# Mutating a nanobody against Roundabout 1

The target was Roundabout 1 from the coral Desmophyllum pertusum, in a sequence that may represent a single domain.

Target sequence: MAVPPQFTETLDRVIKVTYNSVASISCRVFGFPAPTIVWSRGLVSLPQGRTTITNGTLNISNFSPQDSGTYQCKATNKLGYVRALTTLIYAKPGKNQ

Starting nanobody: QVQLVESGGGLVQPGGSLRLSCVDSRSSSSPVYMNWYRQAPGKERELVAALIFDGSTTYADSVKGRFTISRDNAKNTVYLQMRDLKPEDTAVYYCNLQVGWIDSGGPWGQGTQVTVSS

Predicted complex (target, then binder):
């Protein structure tokens, strides 16, 4: 029996990431057939050579101010899709956030 | 429920301008993520412009400097201003609006045809 994609966990709307750390954002979905998960940042490519996507989790190593922005997780199967936005904000060292 | 109506397409000569409109006829909510896609015959639909709630925009390289995405919150309308149009811009243009931080997909609208004749 086919099931459309549904999020199983809430994606935080805003995530603060410190300089040179790893940003790790998980897109947790259920569906049958298993949904295909795509991460994107509008028309800005994901950080080249510093991005991995594994089991719906986006990892960005050595996070830099230019990586700040709104990212989208979109999960799709033959029954439809769900999508969610999250905004990654560079948190400068020594500043109260 | 979102129901989108695209308009403003037409036939123009190279170098001409058009402004496309996208109206959500069934929702009064402001979108948080607004997109324009286009699809030329025999090609896949491609994203050409995006506008996020904070006002930031991104554009495909092929349209940078020529296309501007914007919105009018009072009219709940999203625009795509196209200038210096080229034959390769010929396509059906579709809008796609994300009203909440999480949504699920509705069908594409019918789109609006833009034809740039050489």
């Amino acid at each position: 029996m086919a099931v459309p994609p549904q999020f199983t966990e809430t994606l935080d709307r805003v995530i603060k990431v410190t300089y040179n750390s790893v940003a790790s954002i998980s897109c947790r979905v259920f569906g049958f057939p298993a949904p295909t998960i795509v991460w994107s940042r509008g028309l800005v490519s994901l950080p080249q050579g510093r991005t991995t996507i594994t089991n719906g989790t986006l990892n960005i190593s050595n996070f830099s101010p230019q990586d700040s922005g709104t990212y989208q997780c979109k999960a799709t199967n033959k029954l439809g899709y769900v999508r969610a936005l999250t905004t990654l904000i560079y948190a400068k060292p020594g500043k109260n956030q | 429920q979102v129901q989108l109506v695209e308009s403003g397409g037409g036939l123009v000569q190279p170098g001409g301008s058009l402004r496309l409109s996208c109206v959500d006829s069934r929702s009064s909510s402001s979108p948080v993520y607004m997109n324009w896609y286009r699809q030329a015959p025999g090609k896949e639909r491609e994203l050409v412009a995006a506008l996020i709630f904070d006002g930031s925009t991104t554009y495909a390289d092929s349209v940078k400097g020529r296309f501007t995405i914007s919105r009018d919150n009072a009219k709940n309308t999203v625009y795509l201003q196209m200038r210096d149009l080229k034959p390769e811009d010929t396509a059906v243009y579709y809008c796609n609006l994300q009203v909440g931080w999480i949504d699920s997909g509705g069908p594409w609208g019918q789109g609006t045809q833009v034809t740039v004749s050489s």

The site comprised target strand residues T70, Q72, Y81 to L85 and T87, with loop residues F7, T10, R13 and G42 to V44. Numbering is sequential along each chain and follows no antibody scheme.

Every structure and outcome here was computed, and none was confirmed by experiment. Each variant was made from the best design so far, the incumbent, and compared with it.

## I52→V and Q98→M

Edited by I52→V and Q98→M, the binder was predicted to bind more strongly, and became the incumbent. In CDR2, V52 settled against target T70, which isoleucine had only grazed. In CDR3, M98 still lay against target R83 and L85 but gave up glutamine's hydrogen bonds to Q72 and R83. Binder Y33 also lost its hydrogen bond to the target's G42 backbone. Nonpolar packing may have outweighed these losses, though neither mutation was tested alone.

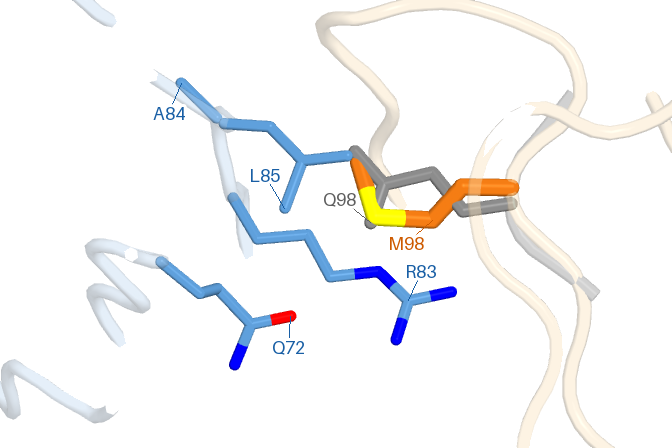
Q98→M, with the old side chain gray, the new one orange and target Q72, R83, A84 and L85 blue. Only one of the repeated predictions is pictured each time, with dashes for its possible hydrogen bonds; some don't hold up in repeat predictions, and the text doesn't count them.

## N35→R, Y59→F, N96→Y and L97→F

N35→R, Y59→F, N96→Y and L97→F gave a far worse predicted binder, with no reliable placement on the target. Binder N96 had hydrogen-bonded to target R83, and binder N35 lay nearby. A bulky ring and another positive charge may have been unwelcome beside that arginine.

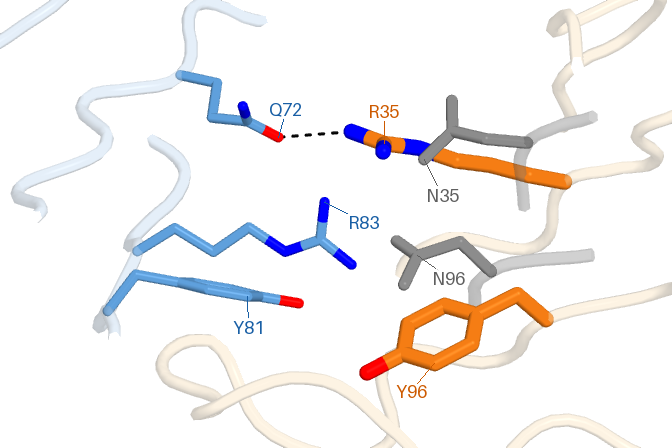
N35→R and N96→Y, with target Q72, Y81 and R83.

## D103→Y and G105→M

When D103→Y and G105→M went in, predicted affinity fell sharply, and the bound arrangement became uncertain. Binder D103 and G105 had paired backbone to backbone with target R83 and Y81, respectively. D103 had also formed a salt bridge with R83, which neutral tyrosine could not supply.

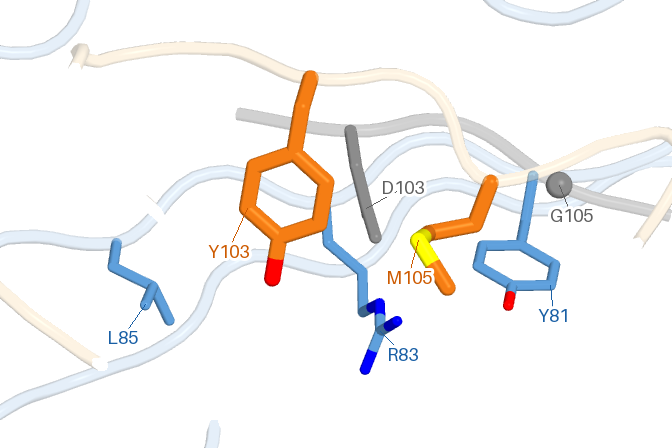
D103→Y and G105→M, with target Y81, R83 and L85.

## G105→L

With G105→L, the modelled binder gripped the target less well. Leucine kept the backbone hydrogen bond to target Y81, so the contacts did not explain the decline. Glycine's conformational freedom may have suited this stretch of CDR3.

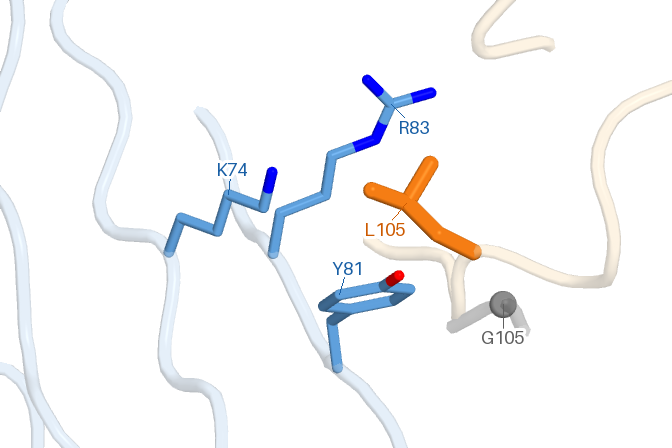
G105→L, with target K74, Y81 and R83.

## T58→S

Edited by T58→S, the binder was expected to bind more strongly, and the mutation was carried forward. This CDR2 serine retained threonine's packing against target L43 and its hydrogen bond to that residue's backbone, while losing contact with target V44. The hydroxyl was probably the useful part, and threonine's extra methyl group may have fitted awkwardly.

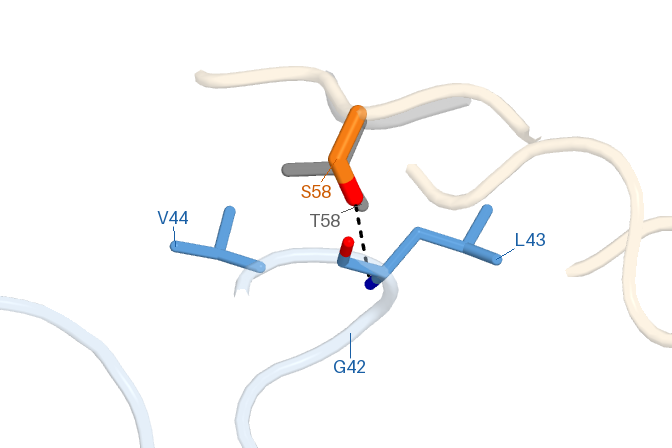
T58→S, with target G42, L43 and V44.

## W101→G

W101→G made a far worse binder in the prediction. The CDR3 tryptophan had rested against target R13 and L85. Glycine preserved the backbone hydrogen bond to L85 but lost the packing, suggesting that the broad indole ring mattered in its own right.

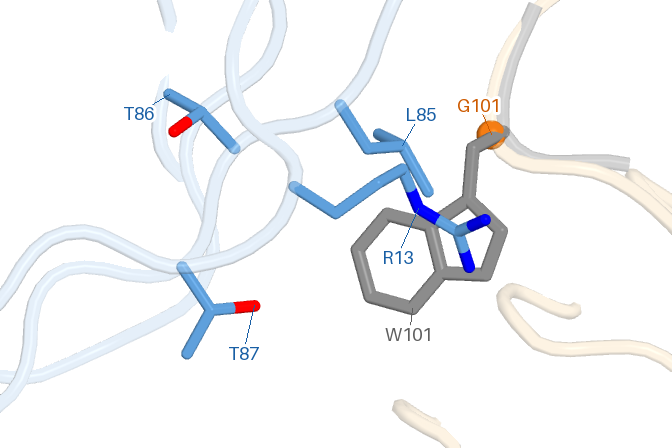
W101→G, with target R13, L85, T86 and T87.

## S58→P, Y59→M, L97→S and G105→L

When S58→P, Y59→M, L97→S and G105→L were introduced, computed affinity dropped steeply, and no dependable complex emerged. Proline could not donate serine's hydrogen bond to the target's L43 backbone, and G105→L had already been unfavorable alone. Binder Y59 and L97 had only skimmed the target.

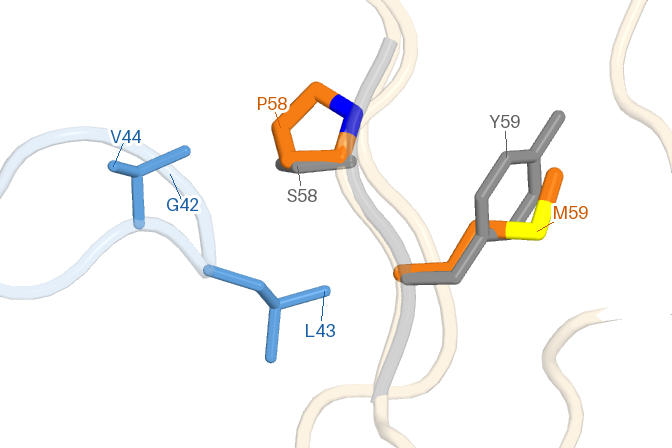
S58→P and Y59→M laid onto the earlier design's pose, with target G42, L43 and V44.

## Y33→L, V52→R, I102→L and G105→F

With Y33→L, V52→R, I102→L and G105→F, the predicted grip was far weaker, and the binder's position was unresolved. Binder Y33 had packed against target L85, V52 against target T70, and I102 against target F7 and A84. With all three reshaped and G105 replaced, no single cause could be assigned.

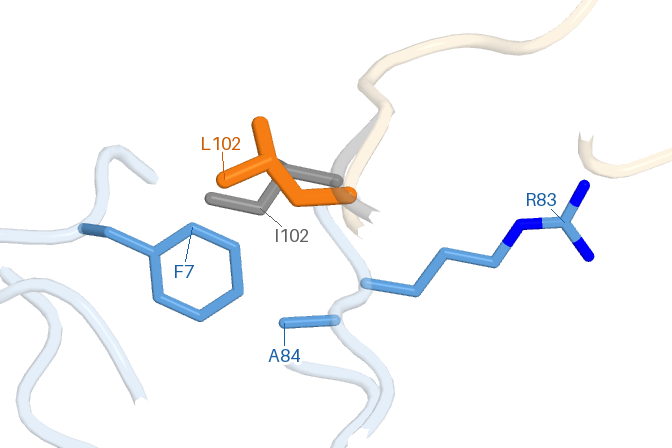
I102→L, with target F7, R83 and A84.

## V52→S and D103→I

Edited by V52→S and D103→I, the binder was predicted to bind much less strongly, and could not be placed with confidence. Serine offered less nonpolar surface to target T70, and isoleucine had no charge to pair with target R83. Either loss could have contributed.

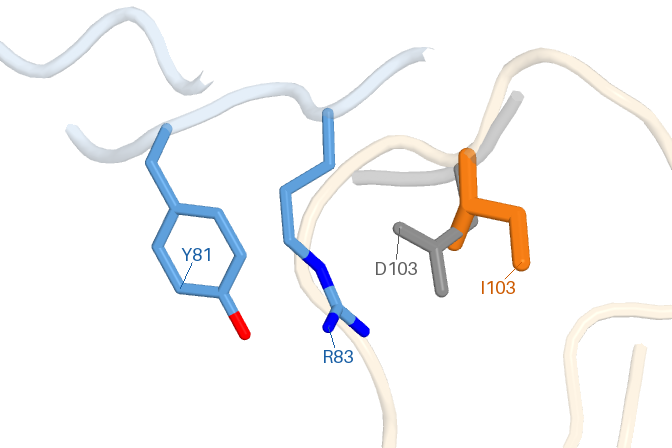
D103→I, with target Y81 and R83.

## Y33→F, Y59→F, M98→S and G105→F

Y33→F, Y59→F, M98→S and G105→F yielded a much poorer predicted binder, without a trustworthy bound structure. Serine was probably too short to reproduce methionine's packing against target R83 and L85, but the lost glycine and tyrosine hydroxyls could also have mattered.

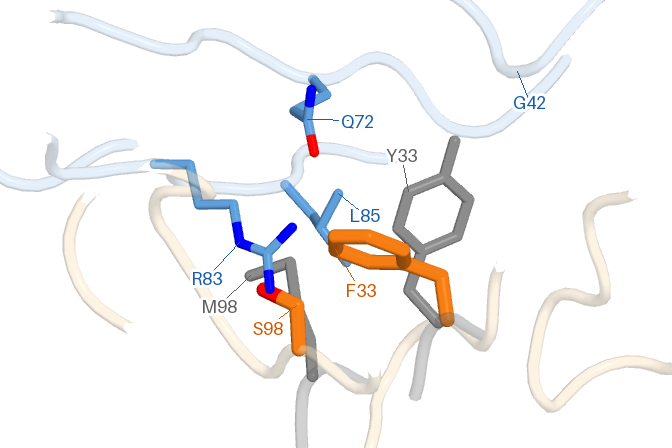
Y33→F and M98→S laid onto the earlier design's pose, with target G42, Q72, R83 and L85.

## D103→L and G106→R

When D103→L and G106→R were put in, modelled affinity fell a long way. Binder L103 kept the backbone hydrogen bond to target R83 but lost the salt bridge and packing, and binder I102 lost contact with target A84. A new hydrogen bond from the binder's R106 backbone to target Y81 did not compensate. Every variant lacking D103 fared far worse, which implicated its charge, although each carried a second mutation.

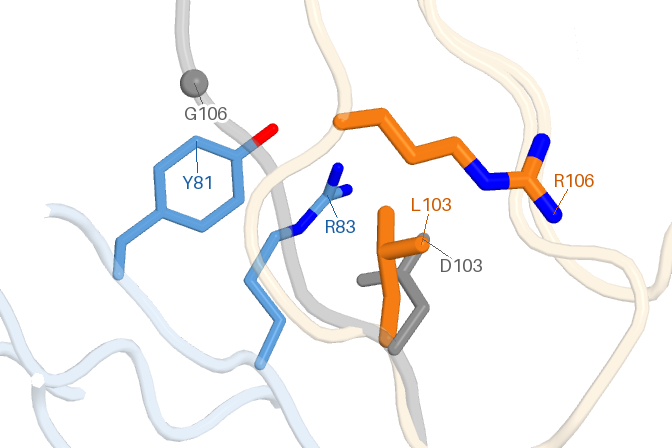
D103→L and G106→R, with target Y81 and R83.

## S30→P, S56→T, V99→Y and I102→Q

With S30→P, S56→T, V99→Y and I102→Q, the binder was predicted to grip better, and all four joined the incumbent. Binder positions 30, 56 and 99 made no consistent target contact before or after. Q102 lay against target F7 and A84 as isoleucine had, while binder G105 lost its backbone hydrogen bond to target Y81. These contacts left the gain unexplained.

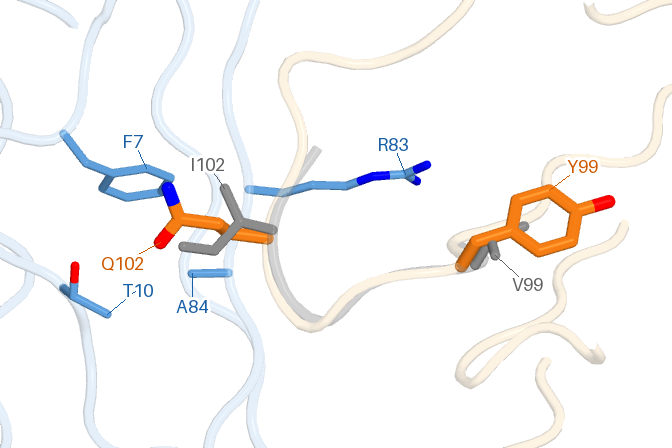
I102→Q and V99→Y, with target F7, T10, R83 and A84.

## T56→R, S58→N, M98→L and W101→F

Edited by T56→R, S58→N, M98→L and W101→F, the binder was expected to bind far less strongly, and its placement was unreliable. Phenylalanine offered target R13 and L85 a smaller ring, leucine brought a branched shape to target R83, and asparagine added bulk near target L43. Any of these might have spoiled the fit.

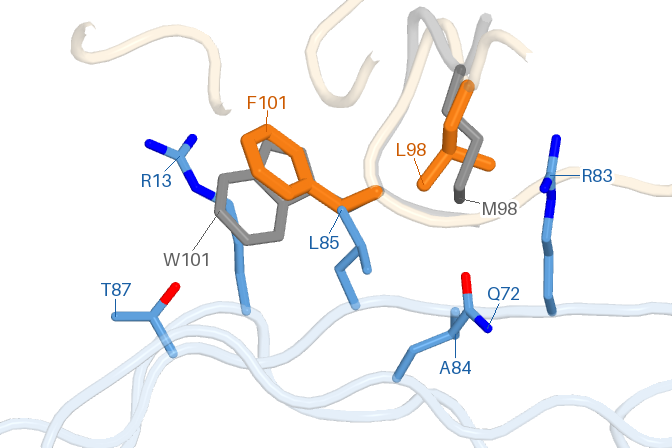
W101→F and M98→L, with target residues including R13, R83 and L85.

## S58→V, N96→Y, M98→W and W101→Y

S58→V, N96→Y, M98→W and W101→Y produced a worse predicted binder, which sat differently on the target. Binder position 58 moved from target L43 to V14 and I89, and position 96 from target R83 to L43. Binder W98 met target R41, T70 and L85, while the backbone of Y101 hydrogen-bonded to target R83. These new contacts reflected a rearranged interface and said little about fit in the original one.

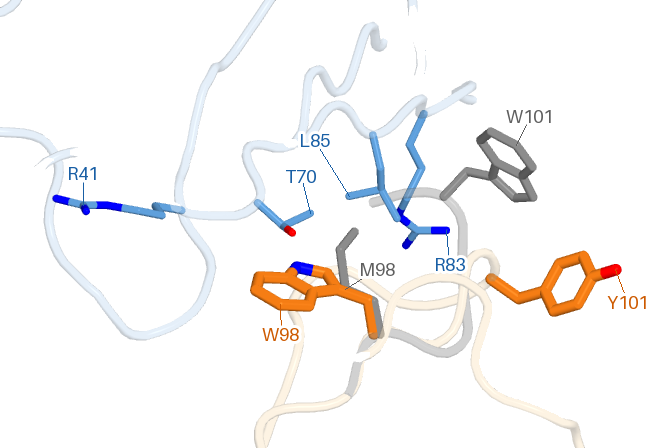
M98→W and W101→Y, with the old binder laid onto the new pose beside target R41, T70, R83 and L85.

## V52→Q and W101→I

When V52→Q and W101→I were introduced, predicted affinity fell sharply. Binder Q52 still packed against target T70 and added a hydrogen bond to it. Binder I101 kept contact with target R13 and the backbone bond to L85, but no longer packed against L85. That loss seemed the likelier cause, given W101→G.

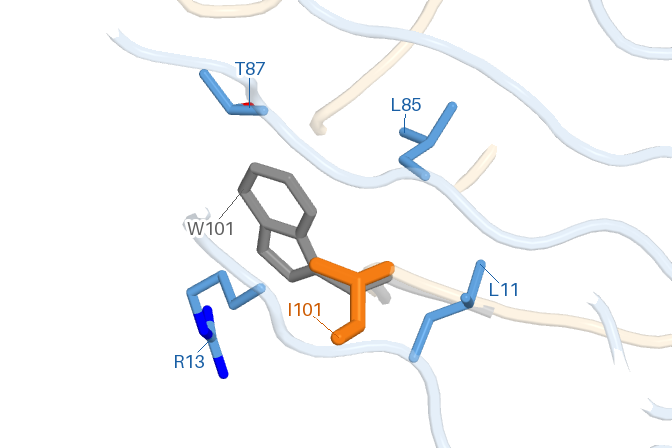
W101→I, with target L11, R13, L85 and T87.

## S58→W

With S58→W, the computed grip was far weaker, and no convincing complex formed. Serine had fitted against target L43 and hydrogen-bonded to its backbone. Tryptophan lacked the hydroxyl and was probably too large for that space.

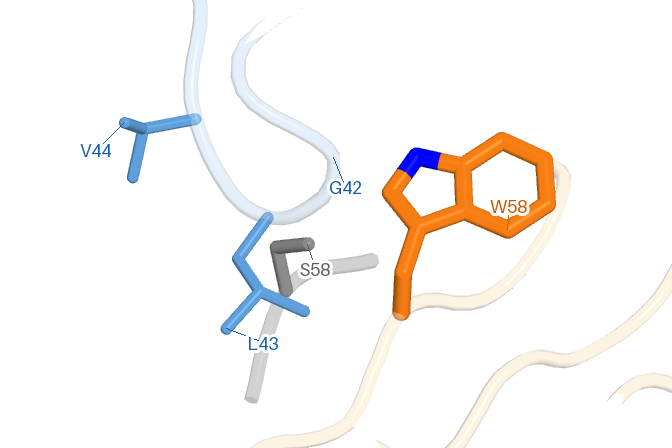
S58→W, with target G42, L43 and V44.

## The final incumbent

The best design carried S30→P, I52→V, S56→T, T58→S, Q98→M, V99→Y and I102→Q. It was predicted to bind far better than the starting nanobody, with a confidently modelled interface.

Final sequence: QVQLVESGGGLVQPGGSLRLSCVDSRSSSPPVYMNWYRQAPGKERELVAALVFDGTTSYADSVKGRFTISRDNAKNTVYLQMRDLKPEDTAVYYCNLMYGWQDSGGPWGQGTQVTVSS

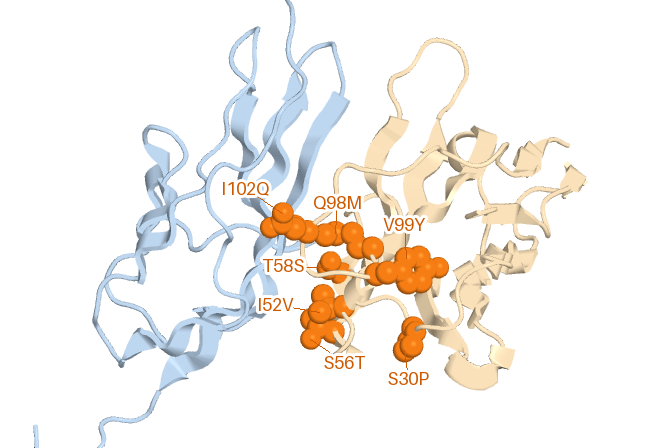
The final complex, with the target pale blue, the binder pale orange and side chains that differ from the start as orange spheres.

## What this target wants from a binder

The predictions favored a CDR3 running along the target's R83 to L85 strand, held by backbone hydrogen bonds from binder positions 101 and 103. Those bonds survived in far worse variants, so the side chains appeared crucial: tryptophan at 101 to cover target R13 and L85, and aspartate at 103 to pair with target R83.

Around that core, the favored binder had N96 hydrogen-bonding to target R83, flexible nonpolar M98 against target R83 and L85, aromatic Y33 against target L85, and compact V52 against target T70. Either isoleucine or glutamine at 102 could contact target F7 and A84. At binder position 58, small, hydrogen-bonding serine suited the target's L43 loop best.

The predictions argued against shrinking binder W101, adding bulk at 58 or 105 and, on the evidence of combined mutations, removing the charge of D103.